# Nanobody variants against a plasmid maintenance system killer protein

The target was a bacterial plasmid maintenance system killer protein, of which the sequence used may be one domain. Its binding site was largely helical, with contributions from neighbouring loops. Every structure and binding effect described here was predicted by computation, and none was measured.

Target sequence: MIINFADKVTEDIFNGLDSKAARSVPQTIWRTAVRKLDMINAAAEIRDLRVPPANRLEKLKGNLSDFYSIRINDQYRIIFRWNNHNAEDVLITDYH

Starting binder, a nanobody of 124 residues: QVQLQESGGGLVQPGGSLRLSCAASGFTFDLASMSWVRQAPEKGLEWVSTIRKFDDSTYYKDSVKGRFTVSRDNAKNTLYLQMNSLKPEDAAQYYCARPPSLDTNPRSLDIDLRGQGTQVTVSS

Structure prediction before any mutation:
């Protein structure tokens, strides 16, 4: 389950707030972003997020080696830490 | 501004029907799960029904299952409750409610947003 978000943008999108912060992410991806955040919040184990395969679950490398990633689209992903059935520092981010 | 506005309450005889509506504004309605809750005089708040975001899965309190139908029209930002075969124990103030996004229990009384309610009265 999600313990916290890394920024207000991600939190506002998940809570359905149409704020200035939320609009820094294109509204066209909000439906998909909320669906993926729901999957993270509902997951009991990290491997649950391998389904659907379109999530492209991966563990990141380098300075983000503590993070997992699931895909929103070609430009956006959600990254998060996974600890004892919980997601921490959940963030919608651009690939670039 | 974020708002929920209920309507459609009234007086009916036992066995009658009512359809409640709830107009939503100021939030992304189609991305939220929505619930109906009710409160009778001198009683606590009671969960009635939930419809989930995305797949529209529905959940009902056992005493209303088969008589009540929750539905939504995302194009109109409107939640509905069709109430058939009404009984005296169904008389209450009915509220449209939005549960918190992190709450995964469809039967929860945890509420992020609630309207002013609409009164349903059942009497012979």
């Amino acid at each position: 389950m999600i313990i916290n978000f890394a920024d207000k943008v991600t939190e506002d999108i998940f809570n359905g707030l149409d704020s200035k912060a939320a609009r820094s992410v294109p509204q066209t991806i909000w439906r998909t972003a909320v669906r993926k955040l729901d999957m993270i919040n509902a997951a009991a184990e990290i491997r649950d997020l391998r389904v659907p395969p379109a999530n492209r679950l991966e563990k990141l490398k380098g300075n983000l080696s503590d993070f997992y990633s699931i895909r929103i689209n070609d430009q956006y992903r959600i990254i998060f830490r996974w600890n004892n059935h919980n997601a921490e520092d959940v963030l919608i981010t651009d690939y670039h | 501004q974020v708002q929920l506005q209920e309507s459609g309450g009234g007086l009916v005889q036992p066995g009658g029907s009512l359809r409640l509506s709830c107009a939503a504004s100021g939030f992304t309605f189609d991305l939220a799960s929505m619930s109906w809750v009710r409160q009778a005089p001198e009683k606590g708040l009671e969960w009635v029904s939930t419809i989930r975001k995305f797949d529209d899965s529905t959940y009902y309190k056992d005493s209303v299952k088969g008589r009540f139908t929750v539905s939504r029209d995302n194009a109109k930002n409107t939640l509905y409750l069709q109430m058939n075969s009404l009984k005296p124990e169904d008389a209450a103030q009915y509220y449209c409610a939005r549960p918190p996004s992190l709450d995964t229990n469809p039967r929860s009384l945890d509420i992020d947003l609630r309207g002013q309610g609409t009164q349903v009265t059942v009497s012979s």

Residues were numbered sequentially along each chain, not by an antibody scheme. In the starting complex, the binder's CDR1 loop lay against target W30 and R31, CDR2 met target R31, V34, R35 and D38, and CDR3 reached target I2, F14 and N41. Each variant was made from the best design so far, called the reference, and compared with it.

## CDR3 at target F14

The edit S101Y replaced a binder serine that rested against target F14 and hydrogen-bonded to its backbone. With tyrosine, the modelled complex appeared less stable than the reference, and the edit was dropped. No reliable pose emerged, but the site may have had little room for an aromatic ring.

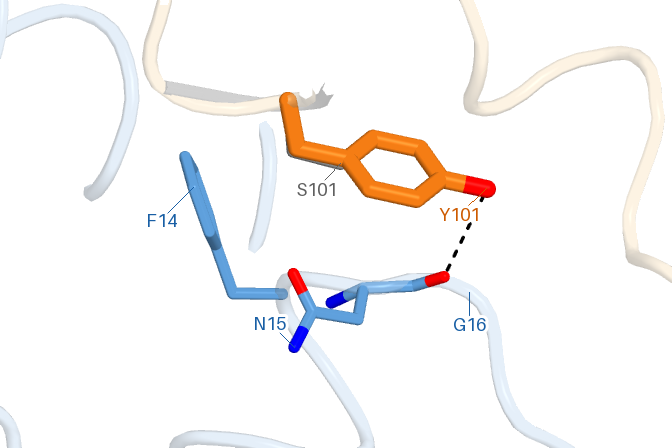
Binder edit S101Y with target F14, N15 and G16, showing the old side chain in gray, the new one in orange and target residues in blue. Dashes in these pictures mark polar contacts in a single prediction; the text follows the consensus of the predictions, so the two can differ.

S101L exchanged the same serine for leucine, removing the hydroxyl that bonded to target F14. This yielded a looser predicted binder, so the starting design remained the reference. The pose was again uncertain. Together, the two variants suggested that bulky hydrophobic side chains suited this position poorly.

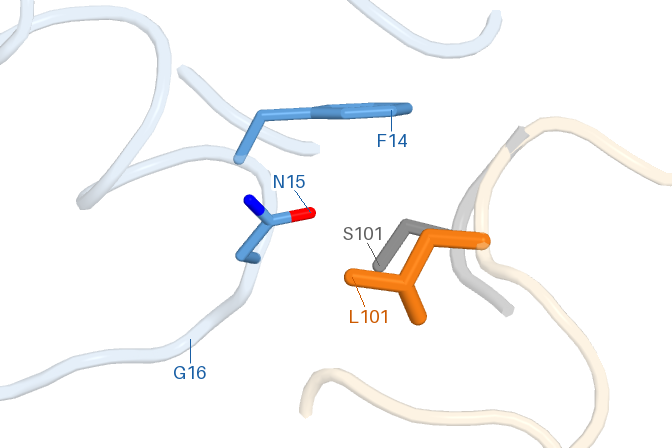
Binder edit S101L with target F14, N15 and G16.

## CDR1 and CDR3 along the target's helices

L31F put an aromatic ring in place of the CDR1 leucine that lay against target W30 and R31. The edit greatly strengthened predicted binding, and the variant became the reference. Binder F31 kept both contacts and also reached target G16 and V34, probably because its broad ring filled the space between helix and loop more completely. Elsewhere, binder T28 shifted from target W30 to G16, and binder S101 lost its hydrogen bond to the target F14 backbone.

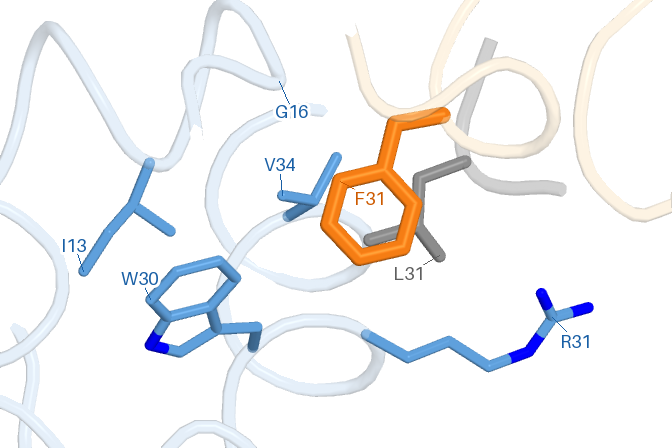
Binder edit L31F with target I13, G16, W30, R31 and V34.

S101N altered the CDR3 serine, which now touched target F14 and hydrogen-bonded to target N15. The variant was predicted to be a comparable hit to the reference and was not adopted. The asparagine stayed against F14 and bonded to its backbone instead of to N15, apparently trading one hydrogen bond for another of similar value.

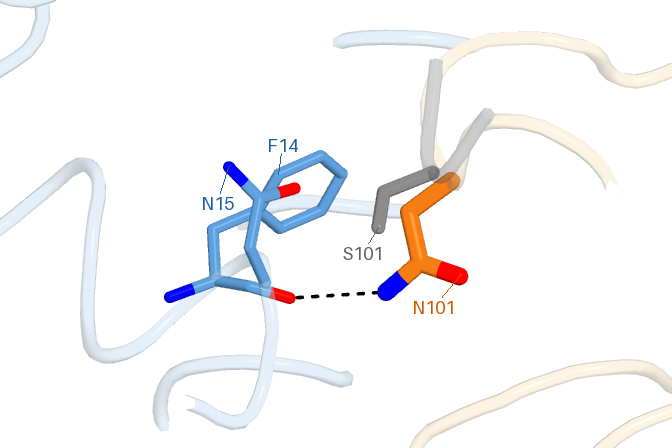
Binder edit S101N with target F14 and N15.

D30E and S101A were made together. Binder D30 in CDR1 had formed a salt bridge with target R31, while S101 had contacted target F14 and N15. Following these edits, the binder was expected to bind more tightly, and both were carried forward. E30 retained the salt bridge, and A101 still touched F14 but made no bond to N15. The longer acid may have reached the arginine more comfortably, although this variant alone could not apportion the gain.

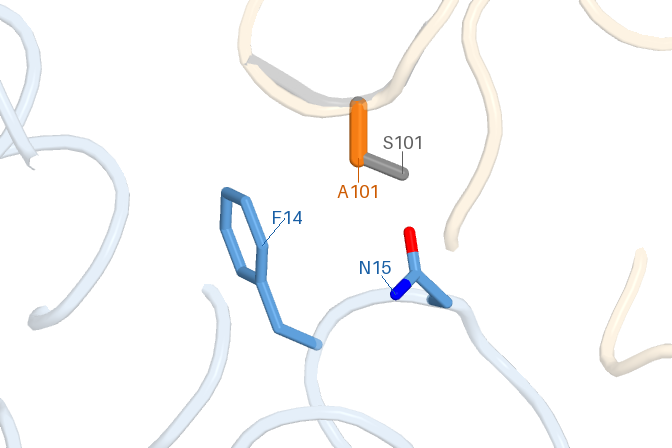
Binder edit S101A with target F14 and N15.

F31R was paired with T104I. Binder F31 had been seated against target G16, W30, R31 and V34, whereas T104 in CDR3 only grazed target N41. Predicted binding moved sharply downward, and neither edit was kept. The variant could not be placed with confidence. A positive charge in a largely nonpolar site, beside target R31, was a plausible cause, but T104I may also have contributed.

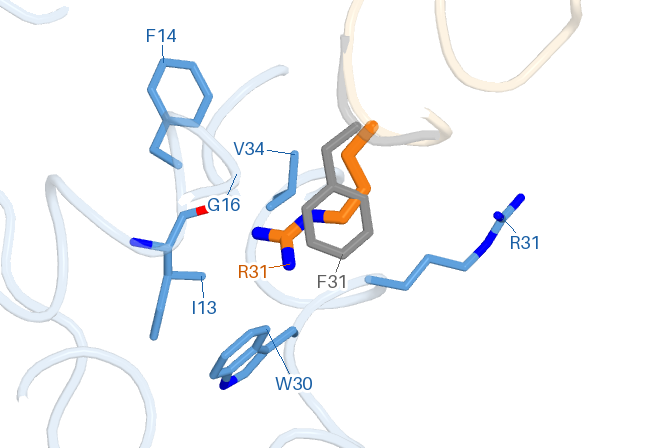
Binder edit F31R, laid onto the earlier design's pose, with target I13, F14, G16, W30, R31 and V34.

## CDR1 between target G16 and W30

T28Y and F31M changed two CDR1 residues that both touched target G16. Binder T28 had hydrogen-bonded to the glycine's backbone through its own backbone and its hydroxyl, and F31 had also covered target W30, R31 and V34. Carrying both edits, the modelled complex appeared far less stable than the reference, and the pair was discarded. There was no dependable pose. Tyrosine may have crowded the target loop, or flexible methionine may have substituted poorly for a flat ring, but the effects were not separated.

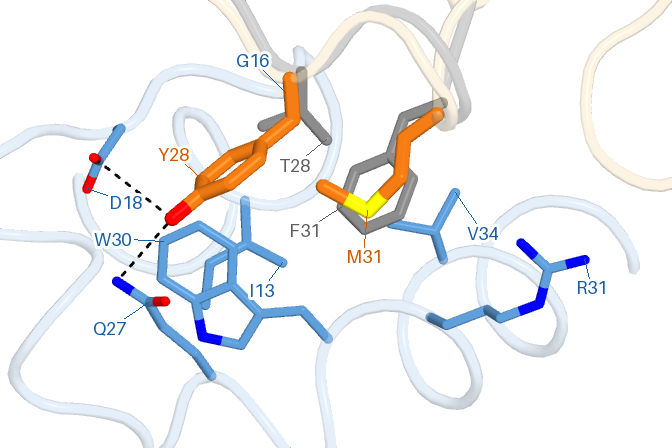
Binder edits F31M and T28Y with target I13, G16, D18, Q27, W30, R31 and V34.

F31G removed the side chain that spanned target G16, W30, R31 and V34. Applied alone, it yielded a much looser predicted binder and was rejected. No clear binding geometry was obtained. The result supported a central role for the ring's packing, though glycine could also have made CDR1 more flexible.

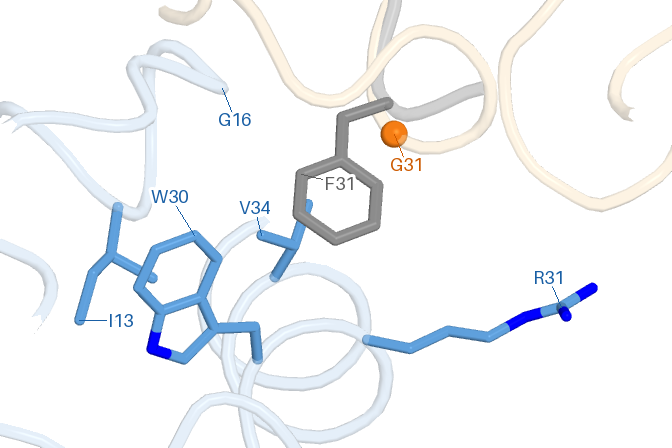
Binder edit F31G with target I13, G16, W30, R31 and V34.

T28I replaced the threonine at target G16 with a nonpolar residue of similar branching, removing the hydroxyl that bonded to the target backbone. The edit strengthened predicted binding and entered the reference. Binder I28 kept the backbone-to-backbone hydrogen bond and the packing at G16, and it also reached target W30. Hydrophobic contact with the tryptophan probably outweighed the lost polar bond.

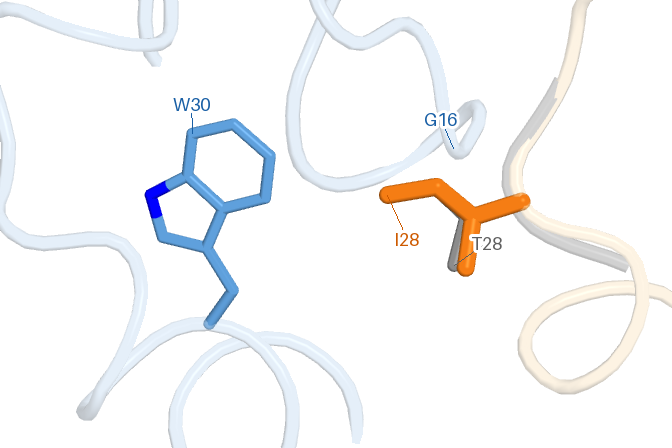
Binder edit T28I with target G16 and W30.

## Around target R31, D38 and F14

K53H and A101N were combined. Binder K53 in CDR2 had formed a salt bridge with target D38, and A101 had rested on target F14. The variant was a weaker predicted hit than the reference and was set aside. H53 made a hydrogen bond to D38 in place of the salt bridge, while N101 kept the F14 contact and added a bond to its backbone. Because asparagine had been tolerated at position 101 earlier, the shorter, mostly uncharged histidine was the likelier cause, though it was not tested alone.

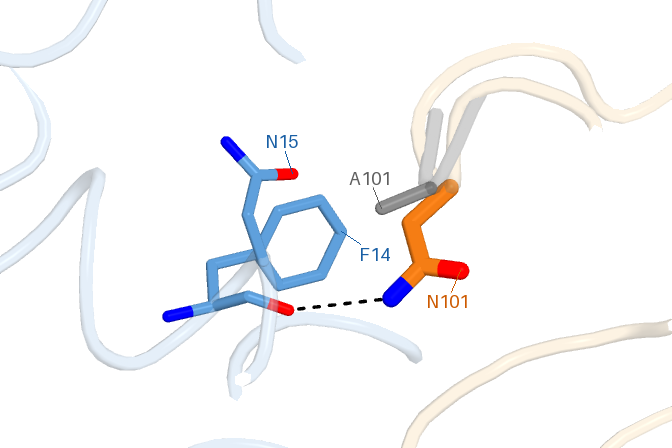
Binder edit A101N with target F14 and N15.

E30W placed tryptophan where the binder's glutamate, in the current reference, made only marginal contact with target R31. After this edit, the binder was expected to bind far less tightly, so glutamate was retained. The new ring lay against target R31, and binder F54 lost its own contact with that arginine. The tryptophan may have disrupted CDR2 packing while also removing a favorable negative charge.

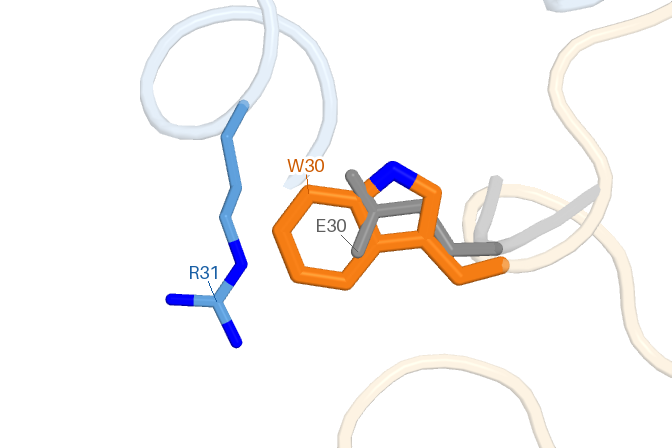
Binder edit E30W with target R31.

A101S restored the starting serine in place of the alanine that touched target F14. Predicted binding showed no clear movement in either direction, and alanine stayed. The serine kept the F14 contact and regained the hydrogen bond to target N15, to no evident benefit. This pointed to D30E as the source of the earlier joint gain, although the binder had since acquired I28.

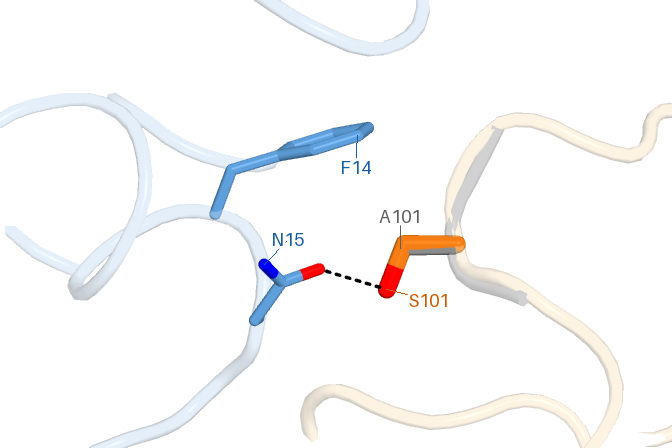
Binder edit A101S with target F14 and N15.

E30Y and F54Y introduced two tyrosines near target R31. Binder E30 had only brushed that residue, while F54 in CDR2 had lain across target R31, V34 and R35. With both edits, the computed complex appeared much less stable than the reference, and neither was retained. Its pose was unresolved. An aromatic residue at position 30 may again have been unfavorable, and the added hydroxyl at position 54 may have been hard to bury, but their shares were unknown.

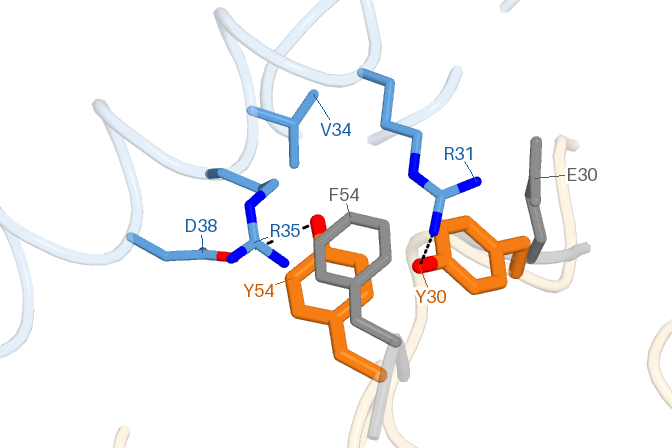
Binder edits F54Y and E30Y with target R31, V34, R35 and D38.

## CDR1 at the target's G16 loop

I28L exchanged the binder's isoleucine, which touched target G16 and W30 and shared a backbone hydrogen bond with G16, for its isomer. This yielded a far looser predicted binder and was not kept. L28 made the same contacts, so those did not explain the loss, but binder F31 no longer touched target G16. Moving the branch point away from the backbone may have altered how CDR1 seated the ring.

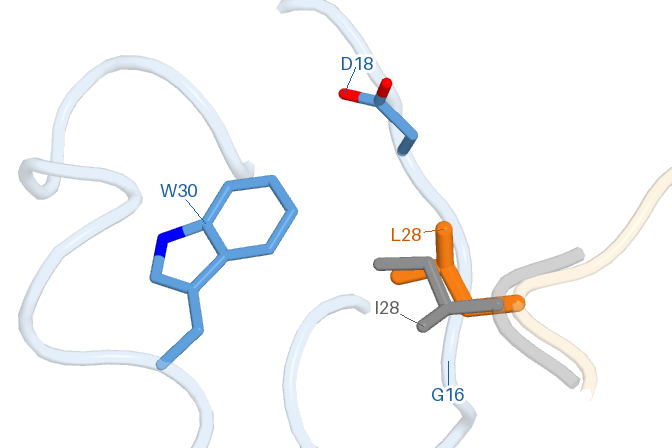
Binder edit I28L with target G16, D18 and W30.

I28P put proline in place of the same isoleucine beside target G16 and W30. It greatly weakened predicted binding, and the reference stood. No trustworthy pose was found. Proline lacks an amide hydrogen and restricts the backbone, so it may have broken the hydrogen bond to G16 or distorted CDR1.

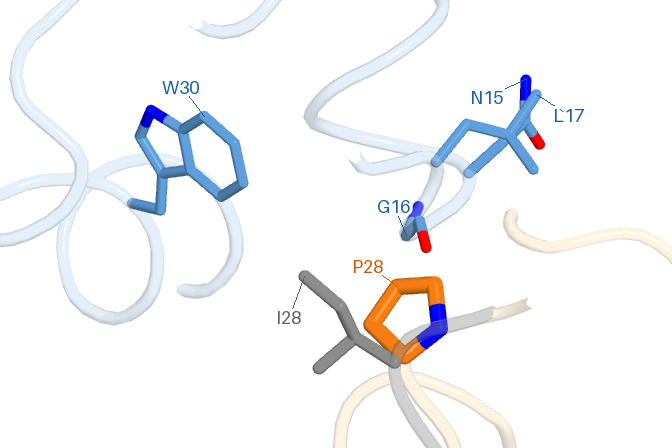
Binder edit I28P, laid onto the earlier design's pose, with target N15, G16, L17 and W30.

## The far end of CDR3

I111F enlarged a binder residue that had no persistent contact with the target. The variant was a comparable predicted hit to the reference and was not carried forward. F111 made no steady contact either, which probably explained why the change mattered so little.

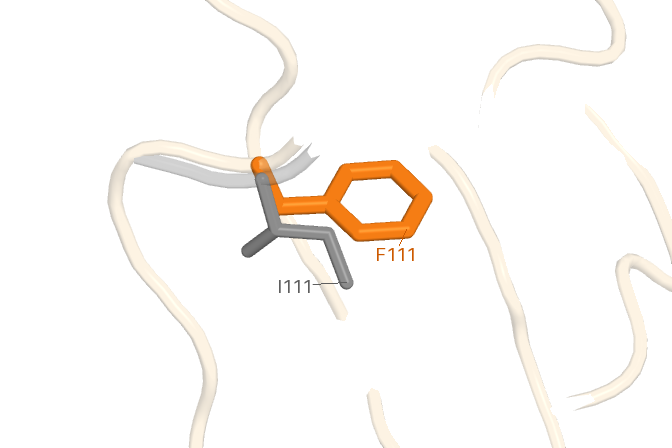
Binder edit I111F, with no target residue close enough to be drawn.

## The complete interface

The best design of the series carried T28I, D30E, L31F and S101A. It was predicted to bind far better than the starting design, and its interface was modelled with confidence.

Final sequence: QVQLQESGGGLVQPGGSLRLSCAASGFIFEFASMSWVRQAPEKGLEWVSTIRKFDDSTYYKDSVKGRFTVSRDNAKNTLYLQMNSLKPEDAAQYYCARPPALDTNPRSLDIDLRGQGTQVTVSS

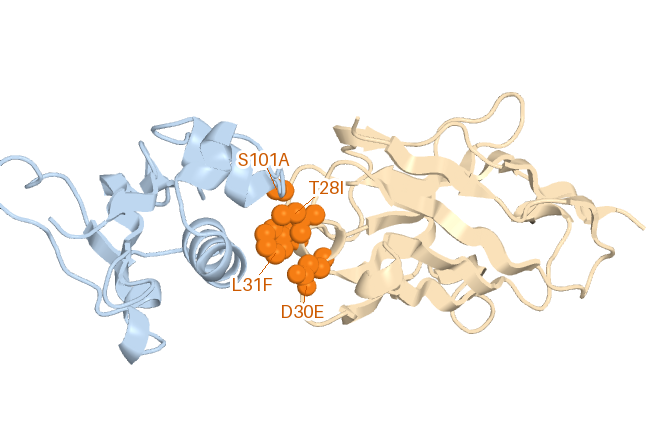
The whole final complex, with the target in pale blue, the binder in pale orange and the side chains that differ from the start as orange spheres.

The predictions favored a closely fitted hydrophobic CDR1. At binder position 31 they preferred phenylalanine, spanning target G16, W30, R31 and V34. At position 28 they preferred β-branched isoleucine, touching target W30 while its backbone bonded to G16. They also favored an acid at position 30, probably glutamate, near target R31, and lysine at position 53 opposite target D38. Position 101 accepted alanine, serine or asparagine against target F14 and needed no hydrogen bond. Binder F54 on target R31, V34 and R35, and binder L102 on target I2, F14 and N41, completed the interface, though neither was edited alone.

The predictions disfavored loss of the ring at binder position 31, leucine or proline at 28, a large aromatic residue at 30, and bulky hydrophobic side chains at 101. Less directly, from paired edits, they also argued against a positive charge at position 31 and against giving up the salt bridge at position 53.